Designing a minibinder against a Streptomyces WXG100 protein

A tryptophan sits among arginines on a helical face of the target, a WXG100 family type VII secretion target from Streptomyces. A second tryptophan lies about a helical turn away, and polar and acidic side chains fill out most of the site.

The target sequence is: MAHTLDELVAMQRAADQARNRVEELRDSFGPPAHHTWTDVQTDTYETAWRAWRDLARDVQAAVTRYAKDEEKPRNAVEEEVRRTARHPPPAP

The starting design is a minibinder of 65 residues: MSRKEIKESLEVIFDNFNSLGHLYKKLFKAIKEGDEEEIKETADNIEEKQGIIEILTNDFIKALN

Computed backbone of the complex, before any changes:
């Protein structure tokens, strides 16, 4: 499926939110090098990580397709999408 | 996977490694300048890029099977 640049940015923002969830869980449970996680904590963390993985994979595939369709360098597209997703929308 | 598909997948992986290299240069510059906010942001971006590379390499290996 083809995507617009705005759709890529929205996908990147969703992936960023999922990544923030993974980091929040790690901070809450404590780093595994210093803590033994319970089975529930491990399952919760792995579920959040898989959600981020799936979204990140979708972004990478969409960026690759968009860059090919627009005949642009892939890394330039990825950088623009990531930069735009990390900036707040302009105030109305 | 065809030879073309293998090449394209490897090019994406290598592009991500090149981006990681750029991020390390940015990190070292931020450390030299004492820009603590930039250090934190760049370190986070490095960790994210490593995760993306892991995903892409695992997907590549799966596609070969």

Nothing here has been tested at the bench, so the structures and the effects on binding are all computed predictions. The starting design has no reliable modelled position on the target, and it serves as the first point of comparison.

N16I, in the binder's first helix, leaves predicted affinity about the same. Replacing a polar amide with a branched hydrocarbon does not help the binder settle on the target, so there are no dependable contacts to compare. The starting design remains the best design so far.

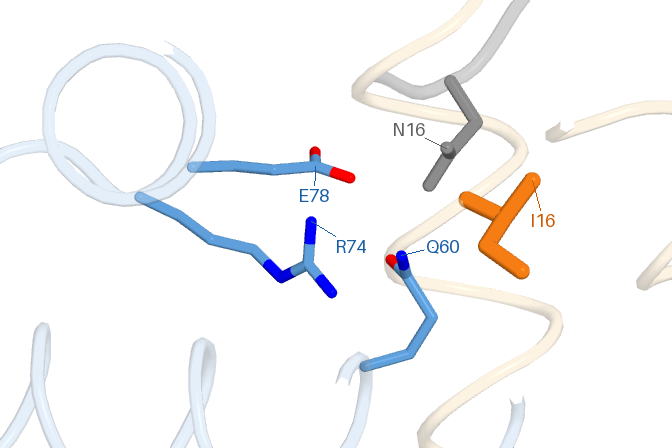
Binder change N16I, with the old side chain in gray, the new one in orange and target residues Q60, R74 and E78 in blue. Dashes in these pictures mark polar contacts in a single prediction; the discussion ignores those that don't recur across predictions.

With K4E/G21F/G51E, predicted affinity is much higher, and the binder now takes up a well-defined position. In its second helix, where glycine offered no side chain, E51 forms a salt bridge with target R19, hydrogen bonds to target W49 and rests against target W52. Glutamate suits such a spot because its methylene groups can lie on an aromatic ring while its carboxylate reaches polar partners. Binder E4 and F21, in the first helix, make no consistent contact with the target. That makes G51E the likeliest contributor, but the changes arrive together and none can be credited alone. All three are carried forward.

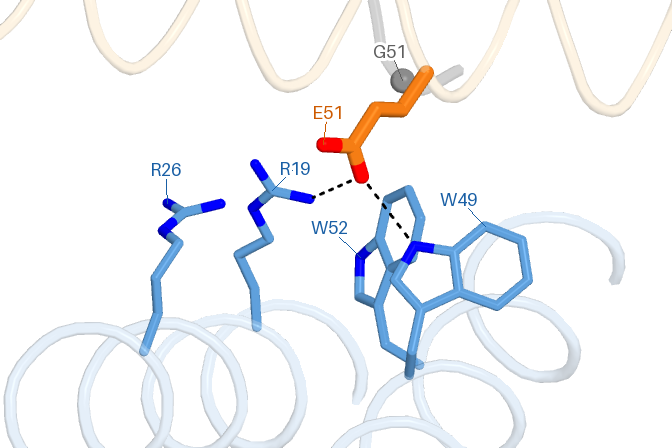
Binder change G51E with target R19, R26, W49 and W52.

I52S gives a much lower predicted affinity than the new best design so far. Binder I52, in the second helix, fits against target W52 and Q60, whereas the serine design cannot be placed reliably. A small hydroxyl side chain probably fails to supply the nonpolar surface that the tryptophan ring favors.

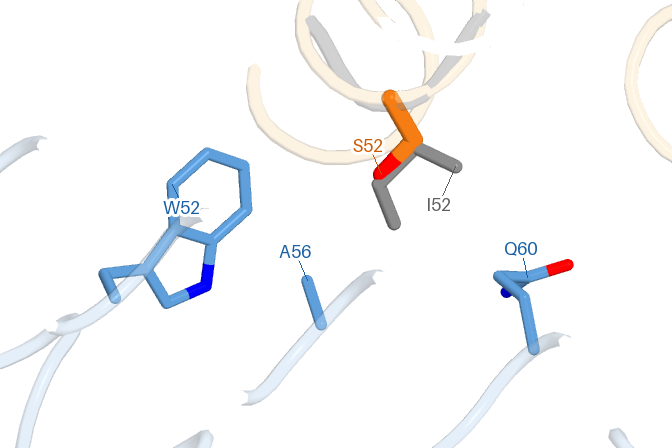
Binder change I52S, laid onto the earlier design's pose, with target W52, A56 and Q60.

Predicted affinity is also far lower for N16T. In the best design so far, binder N16 hydrogen bonds to target Q60; with threonine, the whole binding arrangement becomes uncertain. Threonine can form hydrogen bonds too, but its shorter, branched side chain may not put a polar group in the same place.

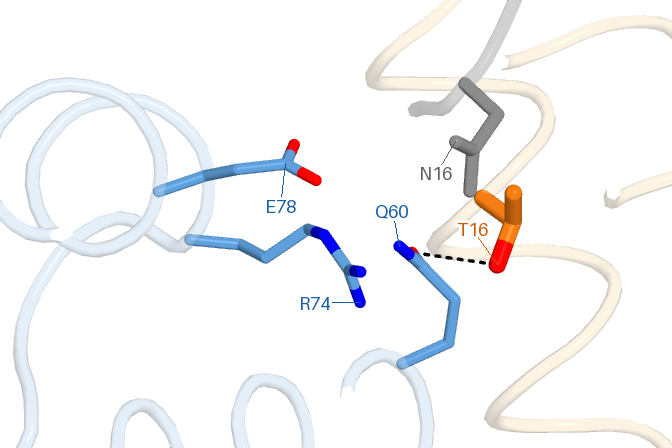
Binder change N16T near target Q60, R74 and E78.

The combination V12I/N45E/L56K lowers predicted affinity sharply. Beforehand, binder V12 in the first helix leans on target T64 and R74, while in the second helix N45 hydrogen bonds to target R86 and L56 lies against target Q60. Afterward, no clear binding mode remains. Extra bulk at position 12 or a new positive charge facing an arginine-rich surface could be responsible, but the effects cannot be separated.

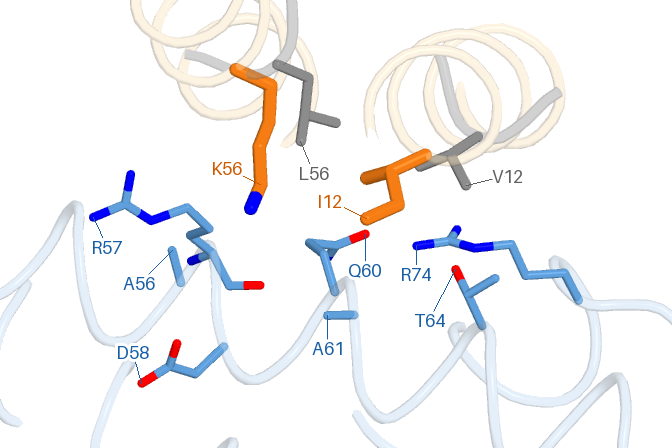
Binder changes V12I and L56K, with target residues including R57, Q60, T64 and R74.

V12Y on its own yields a much lower predicted affinity. The valine's fit against target T64 and R74 gives way to a complex with no settled geometry. A plausible reading is that this space accepts a compact side chain and has no room for a tyrosine ring.

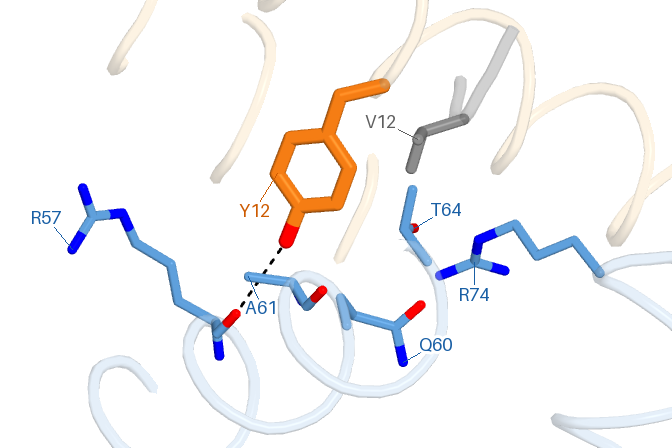
Binder change V12Y among target R57, Q60, A61, T64 and R74.

For D15Y, in the first helix, predicted affinity is far lower. Binder D15 only grazes target R74 and N75, and the tyrosine lies against R74. Hydrogen bonds appear from binder S19 to target N75 and from binder N45 to target R82. However, binder E8 loses its packing with target T64, binder V12 loses target R74, and binder E47 gives up a salt bridge to target R19. The ring seems to gain its contact by disturbing the fit elsewhere.

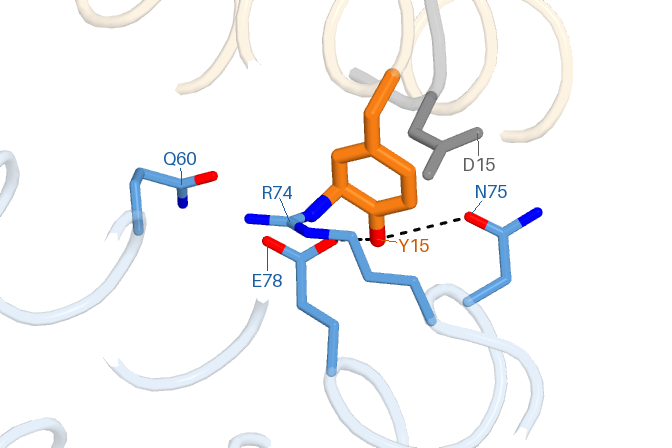
Binder change D15Y with target Q60, R74, N75 and E78.

E51M lowers predicted affinity. Methionine still rests on target W52, but lacks the glutamate's salt bridge to target R19 and hydrogen bond to target W49. Binder E48 picks up a salt bridge to R19, while binder E47 loses its pairings with target R19 and R26. This suggests that the carboxylate at position 51 adds something that packing alone does not replace, and the glutamate stays.

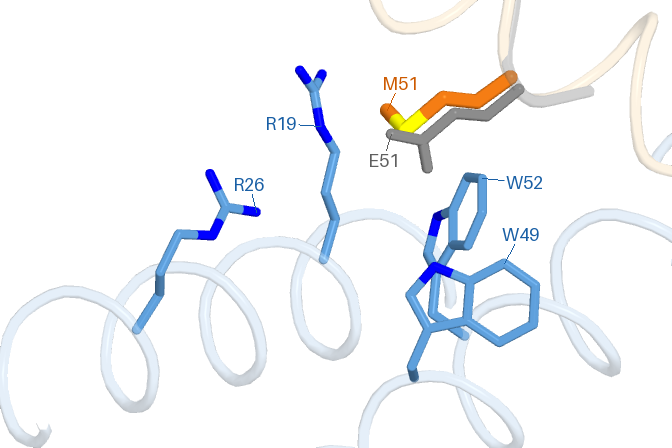
Binder change E51M beside target R19, R26, W49 and W52.

S19T, in the first helix, brings a higher predicted affinity. Like the serine, the threonine makes only glancing contact with target N75 and E78, so its own contacts do not explain the gain. Nearby, binder D15 forms a salt bridge with target R74, although it also approaches the like-charged target E78. Binder K49 is no longer close to target R82, which may ease repulsion, and binder E8 stops touching target T64. The benefit may come from a small shift in how the binder sits. S19T joins the best design so far.

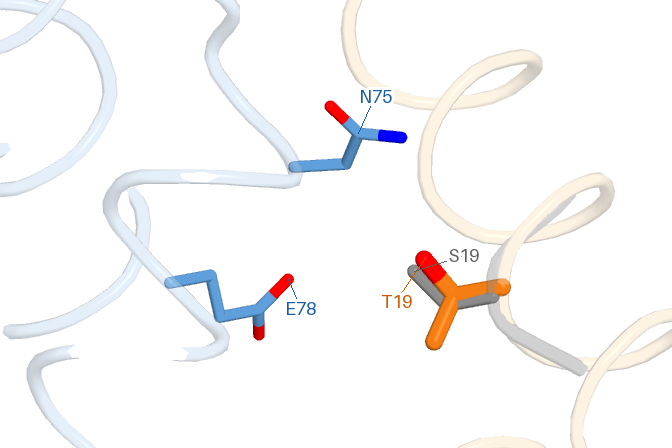
Binder change S19T with target N75 and E78.

Against that design, N16D has a much lower predicted affinity. The hydrogen bond to target Q60 is replaced by a salt bridge to target R74, and the new carboxylate sits close to the negative target E78. Binder D15 also loses its packing against target N75. Although binder D15 and D44 move clear of target E78 and E23 respectively, the new salt bridge apparently cannot make up for the lost amide contact and the acidic neighbor.

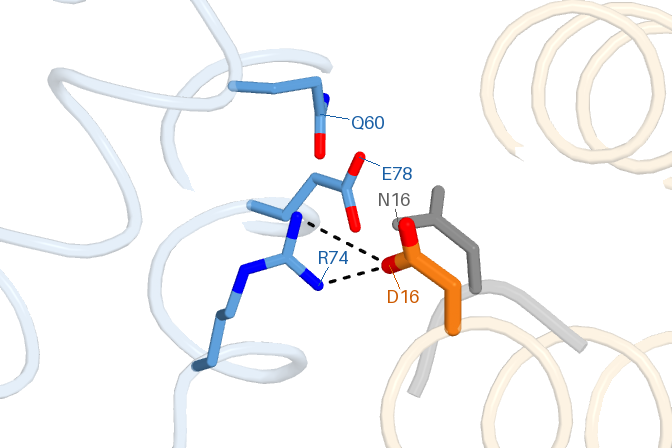
Binder change N16D with target Q60, R74 and E78.

Predicted affinity falls steeply with I55D. Binder I55, in the second helix, nestles against target W52 and R53, and the aspartate design finds no dependable placement. An acid might look attractive beside an arginine, but the isoleucine probably serves to cover the tryptophan ring and the arginine's hydrocarbon stem, which a short, charged group does poorly.

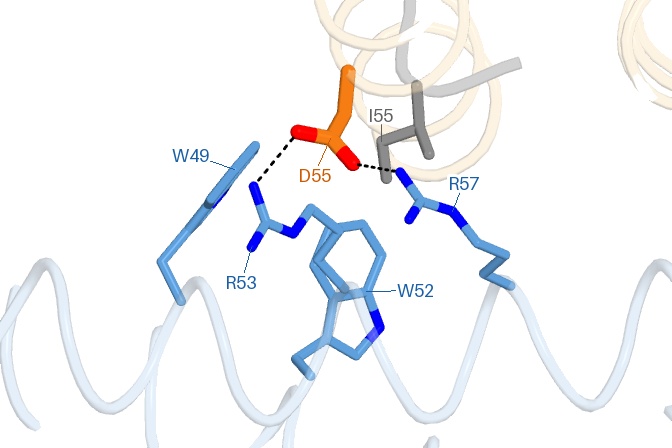
Binder change I55D near target W49, W52, R53 and R57.

K49M, also in the second helix, leaves predicted affinity far lower. Binder K49 forms a salt bridge with target E78, and with methionine the binder's position is no longer well defined. Methionine keeps much of lysine's length without its charge, so the ion pair is likely to be important, even on a largely positive target surface.

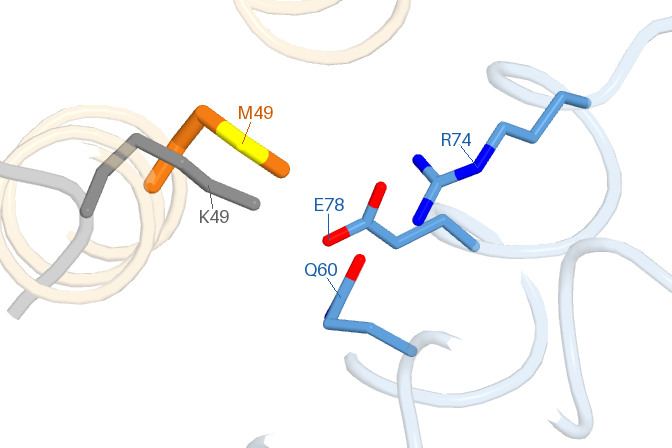
Binder change K49M with target Q60, R74 and E78.

The N16Q design comes out much lower in predicted affinity. Glutamine keeps the hydrogen bond to target Q60, and the only other difference is that binder D44 is no longer near the like-charged target E23. These contacts do not account for the drop. The extra methylene may make the same bond more costly to form, but that is conjecture.

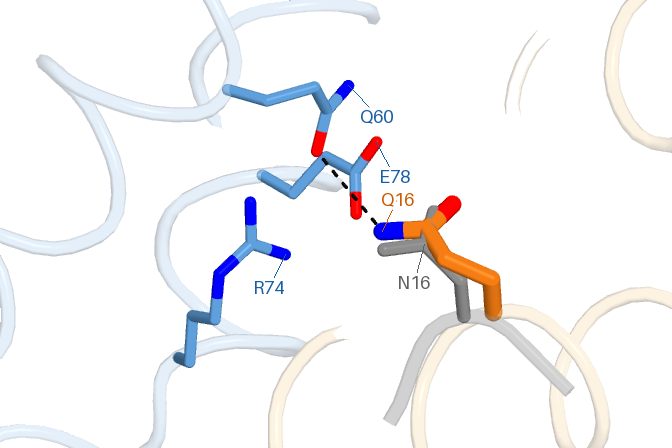
Binder change N16Q beside target Q60, R74 and E78.

With I52V, predicted affinity is lower. Valine touches target W52 and Q60 as isoleucine does, with one carbon fewer. Elsewhere, binder E51 loses its hydrogen bond to target W49 and binder D15 its packing with target N75, while binder N45 gains a hydrogen bond to target R82 and binder D44 draws away from target E23. The loss is milder than that seen with serine, consistent with a position that rewards nonpolar bulk.

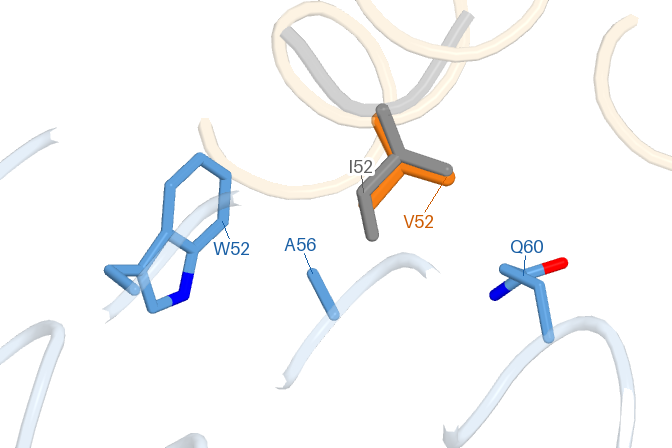
Binder change I52V with target W52, A56 and Q60.

N45T/E51I/L56E, all in the second helix, makes predicted affinity much lower. In the best design so far, binder N45 hydrogen bonds to target R86, binder E51 engages target R19, W49 and W52, and binder L56 touches target Q60. The altered binder has no trustworthy placement. Given the E51M result, losing that glutamate probably contributes, though the other changes may share the blame.

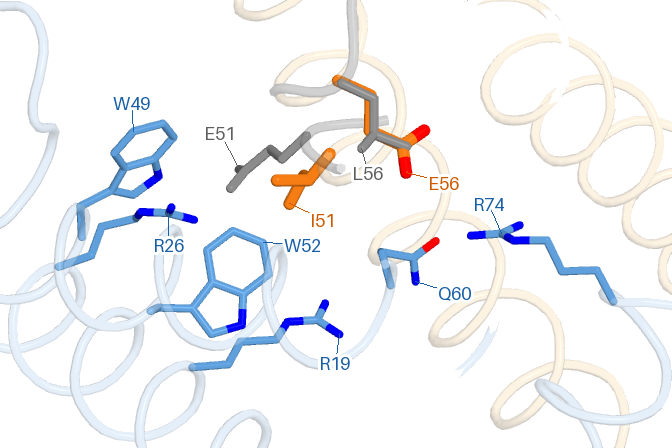
Binder changes E51I and L56E with target R19, R26, W49, W52, Q60 and R74.

N45D raises predicted affinity. The hydrogen bond from binder N45 to target R86 becomes a salt bridge, as aspartate keeps nearly the same shape and adds a complementary charge. That appears to outweigh the return of binder K49 to the vicinity of the positive target R82. Unlike the same swap at binder position 16, this one keeps its original partner and meets no acidic target residue. The change is carried forward.

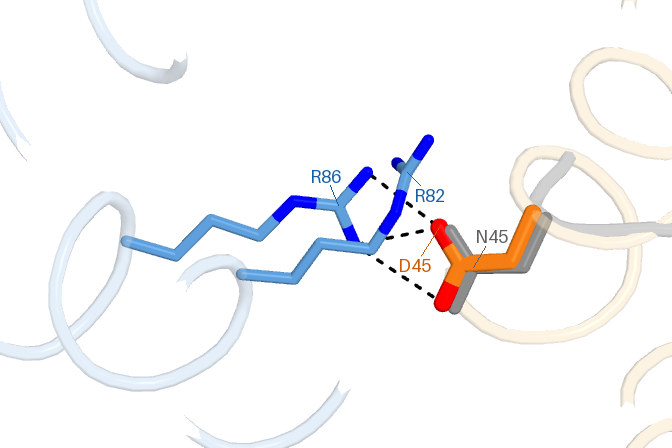
Binder change N45D with target R82 and R86.

E48D, a turn further along the second helix, results in a far lower predicted affinity. Binder E48 lies along target R19 and W52 and forms a salt bridge with target R82, despite being near the acidic target D16. Aspartate stays near D16, still touches W52 and pairs with both arginines, and binder D45 also gains a salt bridge to R82. Meanwhile, binder E51 trades its hydrogen bond to target W49 for simple packing, binder D15 loses target N75, and binder D44 leaves target E23. The shorter side chain may pull the interface out of its preferred alignment, but the contacts do not clearly explain so large a loss.

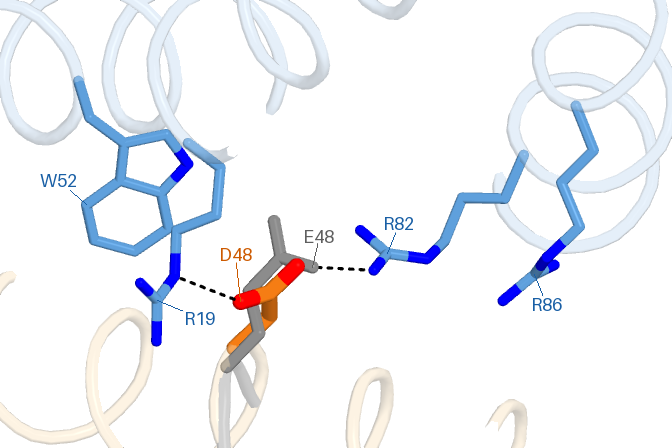
Binder change E48D among target R19, W52, R82 and R86.

The best design overall carries K4E/S19T/G21F/N45D/G51E. Its predicted affinity is much higher than that of the starting design, and its interface is modelled with confidence.

Its sequence is: MSREEIKESLEVIFDNFNTLFHLYKKLFKAIKEGDEEEIKETADDIEEKQEIIEILTNDFIKALN

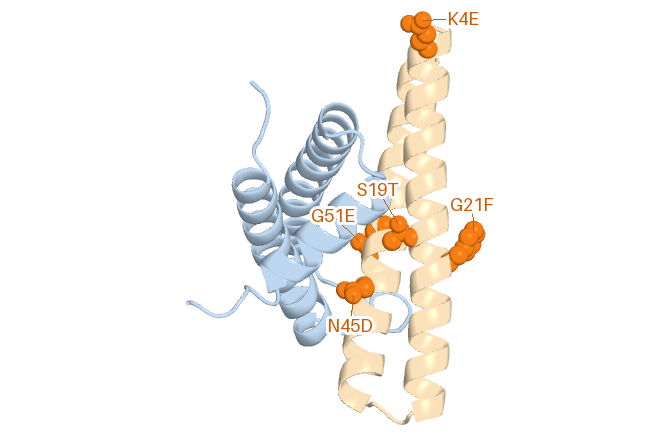
The final complex, with the target in pale blue, the binder in pale orange and the side chains that differ from the start as orange spheres.

The predictions favor a binder whose second helix covers the target's tryptophans and surrounds them with acids. Binder positions 52 and 55 do best with isoleucine among the residues tried, both against target W52, with I55 also reaching target W49 and R53. Binder positions 48 and 51 favor glutamate, which can lie on W52 while pairing with arginines: E48 with target R82, and E51 with target R19 and R26, alongside its hydrogen bond to target W49. Aspartate is preferred to asparagine at binder position 45, facing target R86. Further salt bridges join binder E41, E47 and D59 to target R86, R26 and R57 respectively, although those positions remain untested.

The predictions do not favor acid everywhere. Opposite target E78, binder position 49 prefers lysine to neutral methionine. In the binder's first helix, the favored residues are a compact valine at 12, aspartate at 15 for target R74, threonine at 19, and asparagine at 16 for target Q60, where even close relatives fare much worse. The changes to avoid are tyrosine at binder position 12 or 15, smaller or polar residues in the isoleucine patch, a shortened E48, and loss of charge at 49 or 51. An added salt bridge is no guarantee of higher predicted affinity here, particularly when an existing hydrogen bond is lost with it.